Antibody Fv variants against a Pseudomonas anti-anti-sigma factor

The target is an anti-anti-sigma factor from Pseudomonas: MSTQAHLGEKVPGVMTLSGLLDHQTTVSLRQEGQRYIQQSSTDVIVIDCAGVERSNSAGLSLLLSFQRDVLQAGKKLEVWNLPADMKQIASVSGLLDILPLSH

The starting Fv, with VH and VL each numbered sequentially, is: VH: QVQLVQSGAEVKKPGASVKVSCKASGYTFTDYFIHWVRQAPGQGLEWMGRINTAGGFKKYAPRLQDRVTMTRDTSTSTVYMELSSLRSEDTAVYYCAREALISKDGLGGMDYWGQGTTVTVSS VL: DVVMTQSPLSLPVTLGQPASISCKSSQSLQLSPNANYLNWFQQRPGQSPRRLIYKASNLDSGVPDRFSGSGSGTDFTLKISRVEAEDVGVYYCMQDFYLPYTFGQGTRLEIK

A model of the two together, with the target as the first chain:
Amino acid sequence: MSTQAHLGEKVPGVMTLSGLLDHQTTVSLRQEGQRYIQQSSTDVIVIDCAGVERSNSAGLSLLLSFQRDVLQAGKKLEVWNLPADMKQIASVSGLLDILPLSH
Amino acid sequence: QVQLVQSGAEVKKPGASVKVSCKASGYTFTDYFIHWVRQAPGQGLEWMGRINTAGGFKKYAPRLQDRVTMTRDTSTSTVYMELSSLRSEDTAVYYCAREALISKDGLGGMDYWGQGTTVTVSS
Amino acid sequence: DVVMTQSPLSLPVTLGQPASISCKSSQSLQLSPNANYLNWFQQRPGQSPRRLIYKASNLDSGVPDRFSGSGSGTDFTLKISRVEAEDVGVYYCMQDFYLPYTFGQGTRLEIK
Repeated sequence: MSTQAHLGEKVPGVMTLSGLLDHQTTVSLRQEGQRYIQQSSTDVIVIDCAGVERSNSAGLSLLLSFQRDVLQAGKKLEVWNLPADMKQIASVSGLLDILPLSH
Repeated sequence: QVQLVQSGAEVKKPGASVKVSCKASGYTFTDYFIHWVRQAPGQGLEWMGRINTAGGFKKYAPRLQDRVTMTRDTSTSTVYMELSSLRSEDTAVYYCAREALISKDGLGGMDYWGQGTTVTVSS
Repeated sequence: DVVMTQSPLSLPVTLGQPASISCKSSQSLQLSPNANYLNWFQQRPGQSPRRLIYKASNLDSGVPDRFSGSGSGTDFTLKISRVEAEDVGVYYCMQDFYLPYTFGQGTRLEIK
């Protein structure tokens, strides 16, 4: 069975996440997203999570890794449409305040 | 209460370097980028670059990247901009400005600016 | 680099009358319908720039409500509903979507 998690581009600077985010599906997305962040011509990188169906803590870890990648590239990050399950994990872990939540 | 206080005016000869300081107070220094923007006499604004004060990572405008260096000292809440190989067209007022590292609630860039530092390059 | 083009470059206005300044970008600054990375600054004579508007239409804290911003994509407008004497200065648009950040040429507002 193929995994159902994808990373895409909505418009320049908007990286989309979709599907199921868990420890299996997030492995390939980590490198793919890092490359996108480094190569994008925009100063703002948006991670749009509207397509995320479900996530566990591996999805949150992926998002925090992307935040580190953006800062290392000297760019800015916004996170859109953070899923309720990811938001709950971040809340109980005390991490909501360090996420750049907009929309 | 937020303040960005810059060092005083400088007069330099062509080929020299200048180092301008920007001291922050009234907020958490490491929560903000510091940008540098210059304005030649009678001219508009030119973005020179920025530094992430937490990690020290920099982005420079491509036209200046060979001559500009930005550094910060977190113990004194101060950012420095050094411009080398000065030319007469580098005569300008140099401004520092802050921008939140984490953009929340639609906060945008460069909400507070320093008072400006006049750099004059003349033979 | 994204080119920002302002018009007019010189704007004489009678006190109490409205003023309007246009800014066009060479590339879209729109990330979403509600996220356009366009800022407006005011520079009074002899002073540092002051931010008026961020993300195209959001009024900065302490800026009088006679100022407003609008537009999306590539076309943006700053309006002053009733010009006052303290509004004299140069107005700049700036994009912060692409590196390097770029400013418009400036619009000098003067009282007739």

All structures and effects on binding described here are computed rather than measured, and they may be mistaken.

With VH R50Q + VL D96I + VL L99Y, predicted affinity stays level with the start, which remains the incumbent. Gln50 keeps Arg50's hydrogen bond to the backbone of target Gly74 but loses its salt bridge to target Asp43. VH Lys59 now pairs with that aspartate, which may compensate, and VH Phe33 and Leu101 gain packing. In VL, Tyr99 only grazes the Asp43 that Leu99 rested on, and position 96 is marginal before and after.

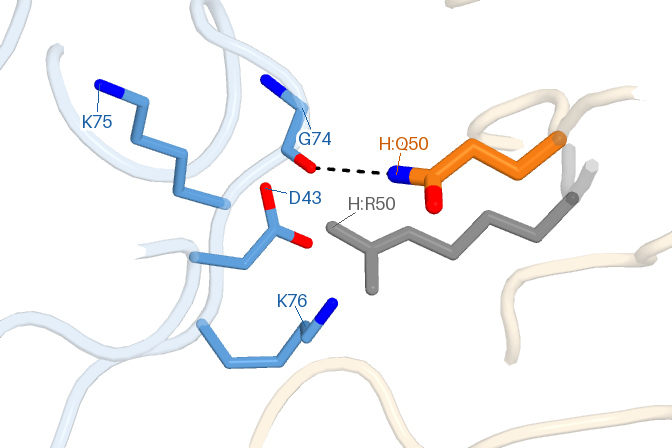
VH R50Q, with the old side chain in gray, the new one in orange, and target Asp43, Gly74 and Lys76 in blue. In every panel, a dashed line is a polar contact in that particular model; a bond that most other predictions lack is treated as absent in the text.

VH R50E sends computed binding sharply down. Arg50 offers a positive charge to target Asp43 and a hydrogen bond donor to the Gly74 backbone. Glutamate supplies neither and would probably repel the aspartate, although the variant cannot be placed reliably enough to show this.

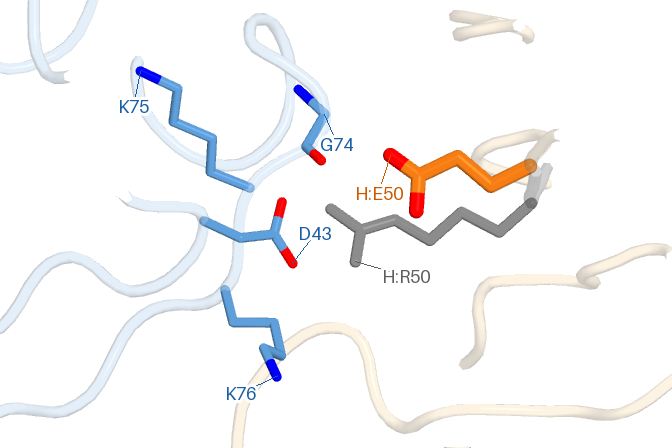
VH R50E beside target Asp43, Gly74 and Lys76.

The VH K104R design ranks about even with the incumbent. Both lysine and arginine at this CDR-H3 position hydrogen bond to the backbone of target Asp97, so the larger charged group appears to add nothing.

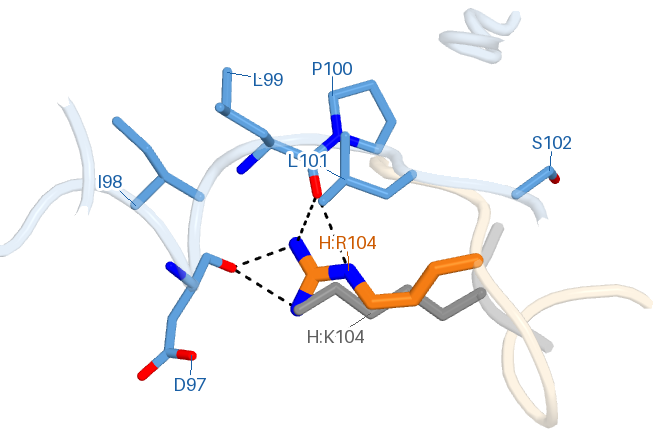
VH K104R with the target stretch from Asp97 to Ser102.

VH E99H is disfavored by the calculation. Glu99, in CDR-H3, lies against target Lys76 and forms a salt bridge with it. The variant has no dependable pose, but a mostly neutral histidine would presumably forfeit that charge pairing.

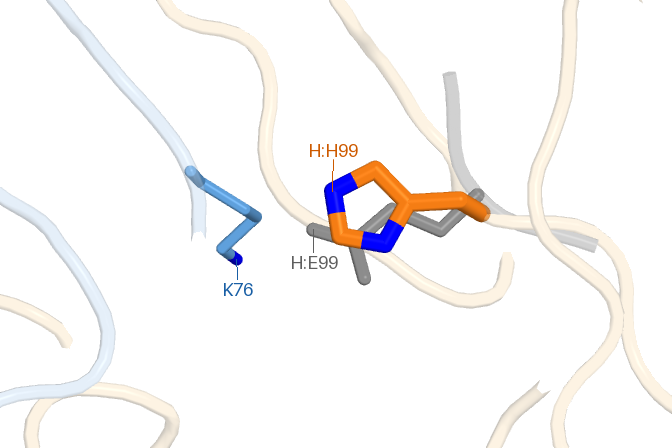
VH E99H near target Lys76, laid onto the earlier design's pose.

For VH E99Q + VH I102L + VL Y101R, predicted affinity falls. In the incumbent, Glu99 pairs with target Lys76, Ile102 rests on target Pro100, and Tyr101 hydrogen bonds to target Asp43 and Lys76. Removing an acid while adding an arginine near that lysine could be costly, but the new geometry is uncertain and no single mutation can be blamed.

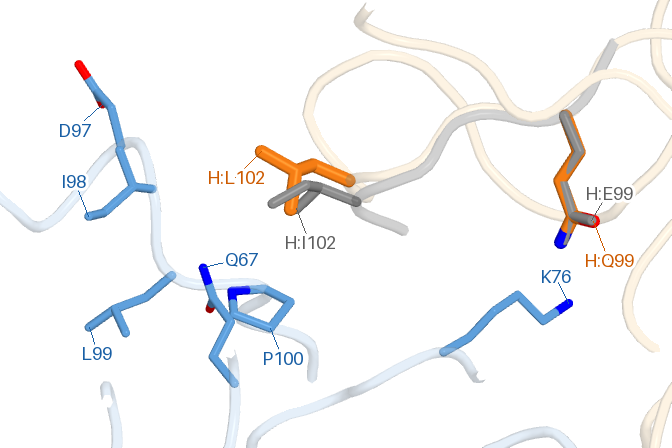
VH E99Q + VH I102L laid onto the earlier design's pose, with target Gln67, Lys76 and Pro100.

VH E99D leaves computed binding essentially unchanged. The shorter aspartate gives up packing against target Lys76 but keeps the salt bridge, while VH Ile102 picks up target Ile98. Set beside the histidine result, this suggests that charge matters more than length at VH 99.

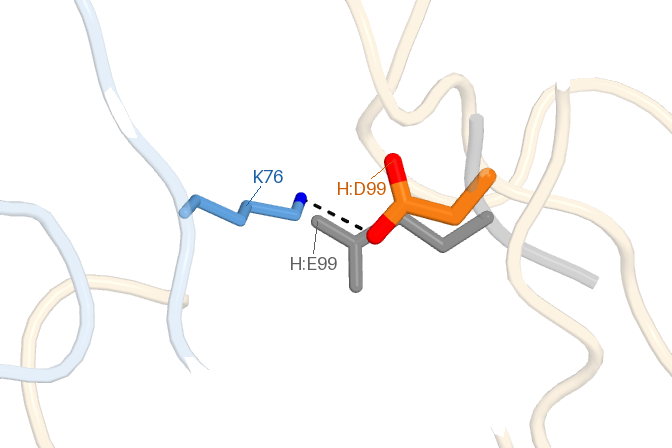
VH E99D next to target Lys76.

VL L99H, in CDR-L3, is neither favored nor disfavored by the calculation. Leucine sits against target Asp43, whereas histidine only brushes it. VH Lys59 gains a salt bridge to that aspartate and VL Phe97 reaches target Val44, which may offset the loss.

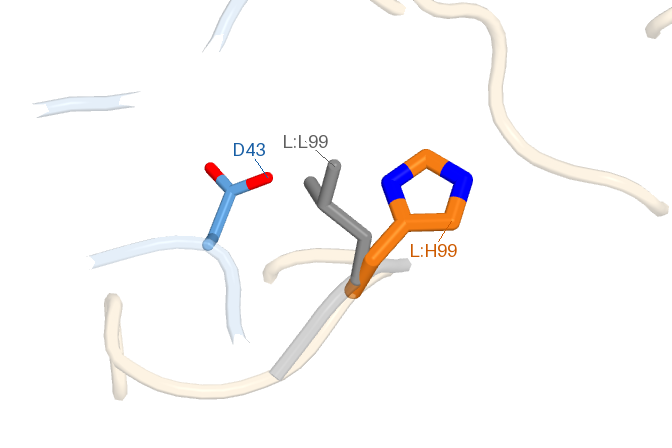
VL L99H next to target Asp43.

Predicted affinity holds steady with VH I102M. Methionine covers target Pro100 as isoleucine does, so either nonpolar side chain seems adequate against the proline ring. The starting design is still the incumbent.

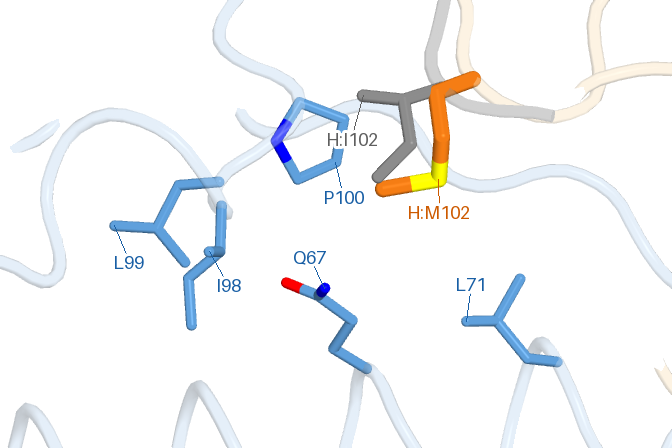
VH I102M with target Gln67, Leu71, Ile98 and Pro100.

VH G108W is expected to enhance affinity, and this design becomes the incumbent. Glycine at this CDR-H3 position makes no lasting contact. Tryptophan lies along target strand residues Lys76, Leu77 and Glu78 and hydrogen bonds to the glutamate. A broad ring with its own donor plausibly suits this partly polar surface, enough to outweigh VL Leu31 losing contact with target Val46.

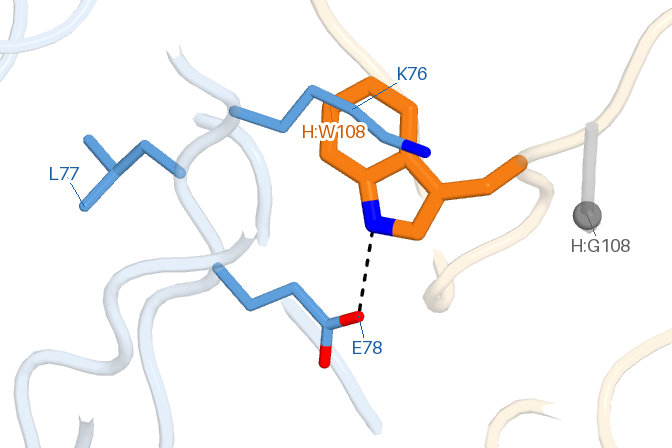
VH G108W with target Lys76, Leu77 and Glu78.

Adding VH S103K makes computed binding go down. Ser103 only skims target Pro100 and Leu101, while the lysine presses against target Lys76, bringing positive charges together. VH Trp108 also loses its packing on target Leu77 and its hydrogen bond to Glu78, so both repulsion and a disturbed neighbor may contribute.

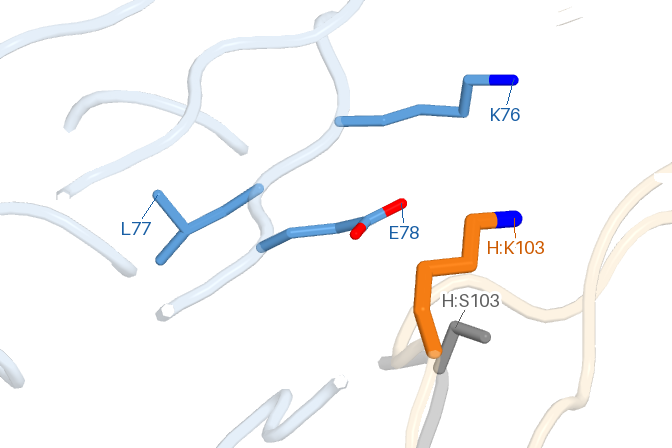
VH S103K with target Lys76, Leu77 and Glu78.

VH K104T + VH D105S + VH W108Y ranks alongside the incumbent and is not carried forward. Lys104's hydrogen bond to target Asp97, Asp105's backbone bond to target Leu101, and Trp108's hold on the Lys76 to Glu78 strand all give way to glancing contacts. The contacts do not explain why these losses cost so little.

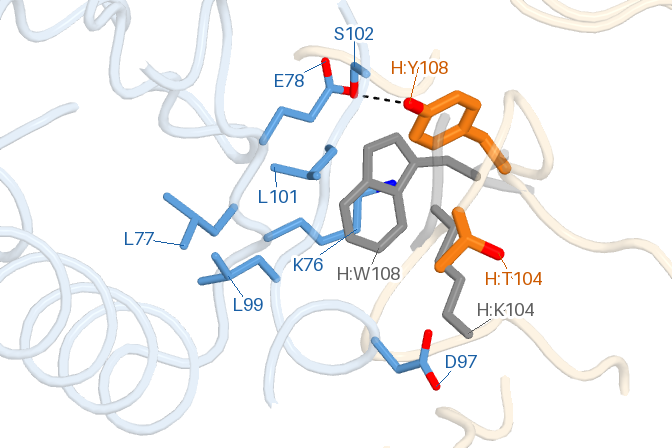
VH K104T + VH W108Y with target Lys76, Glu78, Asp97 and Leu101.

With VH R50W, predicted affinity falls steeply. No trustworthy pose emerges, but tryptophan cannot reproduce arginine's salt bridge to target Asp43, and its rigid bulk may not fit beside target Gly74. Glutamine, tolerated here in combination, is also uncharged but is slimmer and keeps the backbone hydrogen bond.

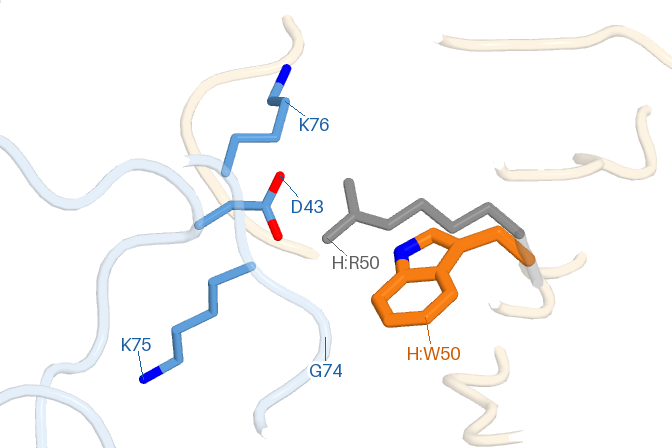
VH R50W beside target Asp43, Gly74 and Lys76.

VH I102N makes little difference to computed binding. Isoleucine leans on target Ile98 and Pro100, whereas asparagine makes only faint contact with Gln67 and Pro100. VH Trp108 and VL Tyr37 shed some packing, and VL Leu31 regains target Val46. Nonpolar contact from VH 102 therefore looks dispensable.

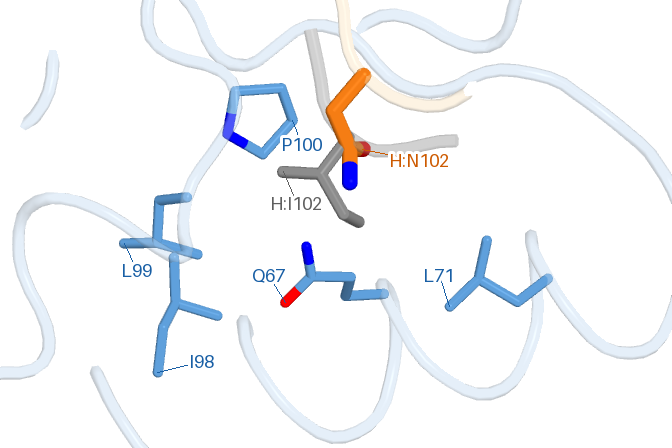
VH I102N with target Gln67, Ile98 and Pro100.

The CDR-H2 mutation VH N52A is expected to leave affinity about where it is. Asn52 scarcely reaches target Leu71 and alanine makes no steady contact, so there is probably little to lose. Elsewhere, VL Leu31 gains packing on target Val46 as VL Tyr37 loses it on Glu78.

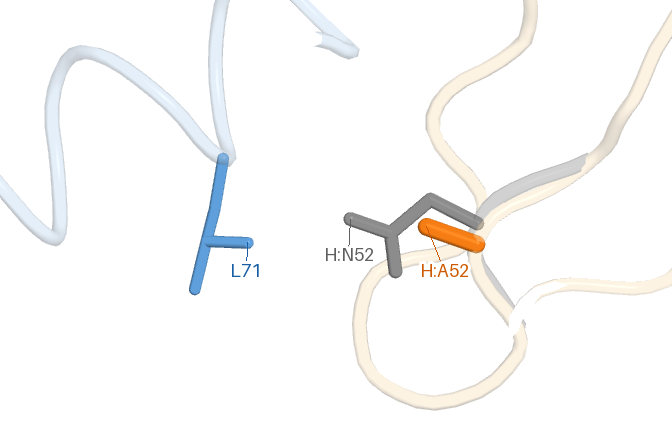
VH N52A near target Leu71.

VH K104H + VL L31V + VL Y37N ranks lower than the incumbent. His104 lacks lysine's hydrogen bond to the backbone of target Asp97. In CDR-L1, Val31 meets target Val46 instead of Val14 and Trp80, and Asn37 loses tyrosine's hydrogen bond to target Glu78 and its packing there and on Val44. The shorter VL side chains may not span this face of the target's strands, though the mutations' separate effects are unknown.

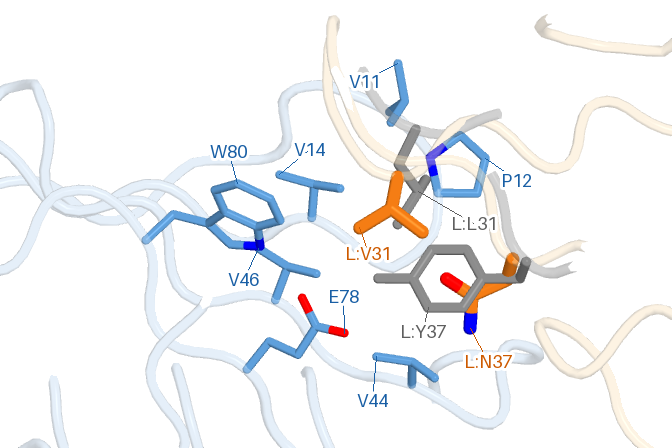
VL L31V + VL Y37N with target Val14, Val44, Val46, Glu78 and Trp80.

With VH F57V + VH S103Y + VH W108Y, predicted affinity rises, and the new incumbent carries all three. Val57 touches target Gln72 as phenylalanine did. Tyr103 settles against target Ser102, where serine hardly engaged the target, while Tyr108 retains only a light touch on the strand that tryptophan covered. The longer reach at 103 is a plausible source of the gain, but no design isolates it.

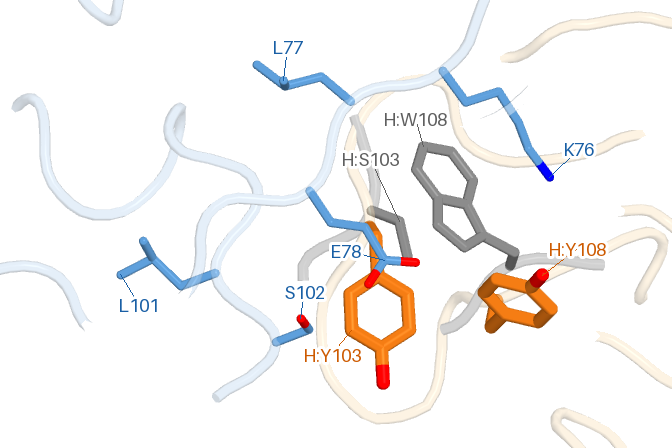
VH S103Y + VH W108Y with target Lys76, Glu78, Leu101 and Ser102.

VL L99W is expected to reduce affinity. Leucine's packing on target Asp43 gives way to slight contact with Ser41 and Asp43, and VH Lys59 trades its hydrogen bond to the backbone of target Ala73 for a salt bridge to Asp43. The tolerated tyrosine and histidine designs gain that bridge without losing the hydrogen bond, so the bulkier tryptophan may disturb its surroundings more.

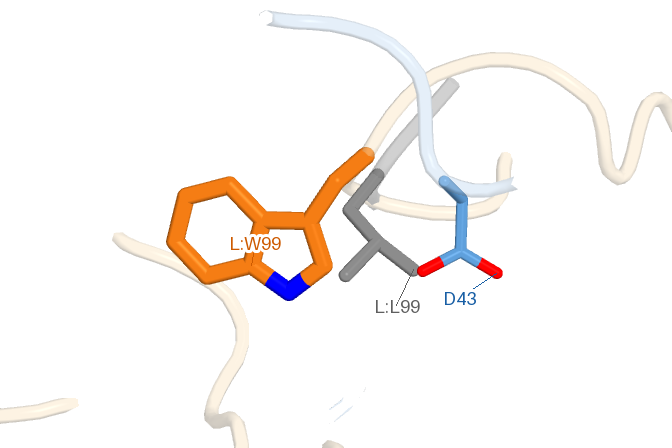
VL L99W next to target Asp43.

VL F97L makes computed binding go up by a wide margin, and the mutation is kept. Like phenylalanine, leucine rests on target Thr42 and shares a backbone hydrogen bond with Asp43. VL Tyr98 gains contact with target Ser41, while VH Ile102 leaves target Gln67 and VL Asp96 loses a salt bridge to target Lys76. A smaller side chain may let CDR-L3 sit better against this target loop, but the contacts do not account for so large a gain.

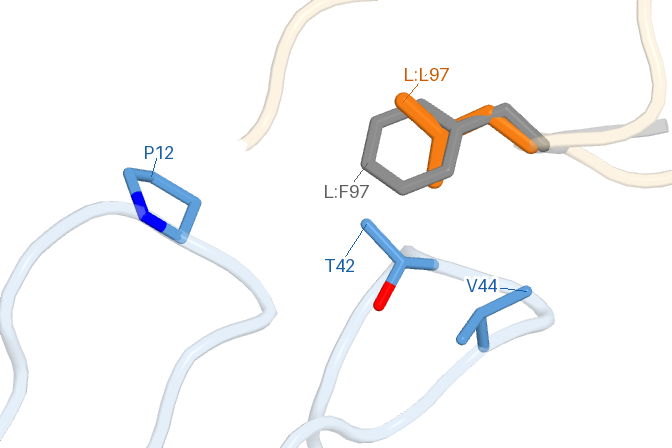
VL F97L with target Pro12, Thr42 and Val44.

The best design overall is VH F57V + VH S103Y + VH G108Y + VL F97L, which ranks far higher than the start and has a confidently predicted interface: VH: QVQLVQSGAEVKKPGASVKVSCKASGYTFTDYFIHWVRQAPGQGLEWMGRINTAGGVKKYAPRLQDRVTMTRDTSTSTVYMELSSLRSEDTAVYYCAREALIYKDGLYGMDYWGQGTTVTVSS VL: DVVMTQSPLSLPVTLGQPASISCKSSQSLQLSPNANYLNWFQQRPGQSPRRLIYKASNLDSGVPDRFSGSGSGTDFTLKISRVEAEDVGVYYCMQDLYLPYTFGQGTRLEIK

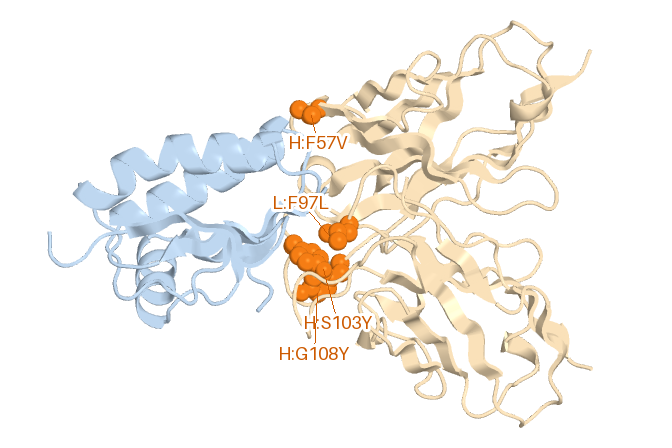
The final complex, with the target in pale blue, the Fv in pale orange, and side chains that differ from the start as orange spheres.

The predictions favor a binder that complements the charges of target Asp43, Lys76 and Glu78. That means arginine at VH 50 for Asp43 and the Gly74 backbone, and an acid of either length at VH 99 for Lys76. The best design also keeps VL Tyr101 hydrogen bonded to Asp43 and Lys76, and VL Tyr37 and Lys55 directed at Glu78, though none of these is varied alone.

Around that polar center, the favored side chains are nonpolar or aromatic. Leucine at VL 97, against target Thr42, is strongly preferred to phenylalanine, and leucines at VL 31 and 99 cover target Val14 and Trp80, and Asp43, respectively. Tryptophan ranks above glycine at VH 108, and the best design has tyrosines at VH 103 and 108, both against target Ser102, with Tyr103 also meeting Glu78 and the Leu101 backbone. VH 52 and 102 appear permissive, and VH 104 accepts lysine or arginine.

The predictions disfavor an acid or a bulky ring at VH 50, loss of the negative charge at VH 99, a lysine at VH 103 beside target Lys76, and tryptophan at VL 99. Shortening VL 31 and 37 also looks unfavorable, although that evidence comes only from a combined design.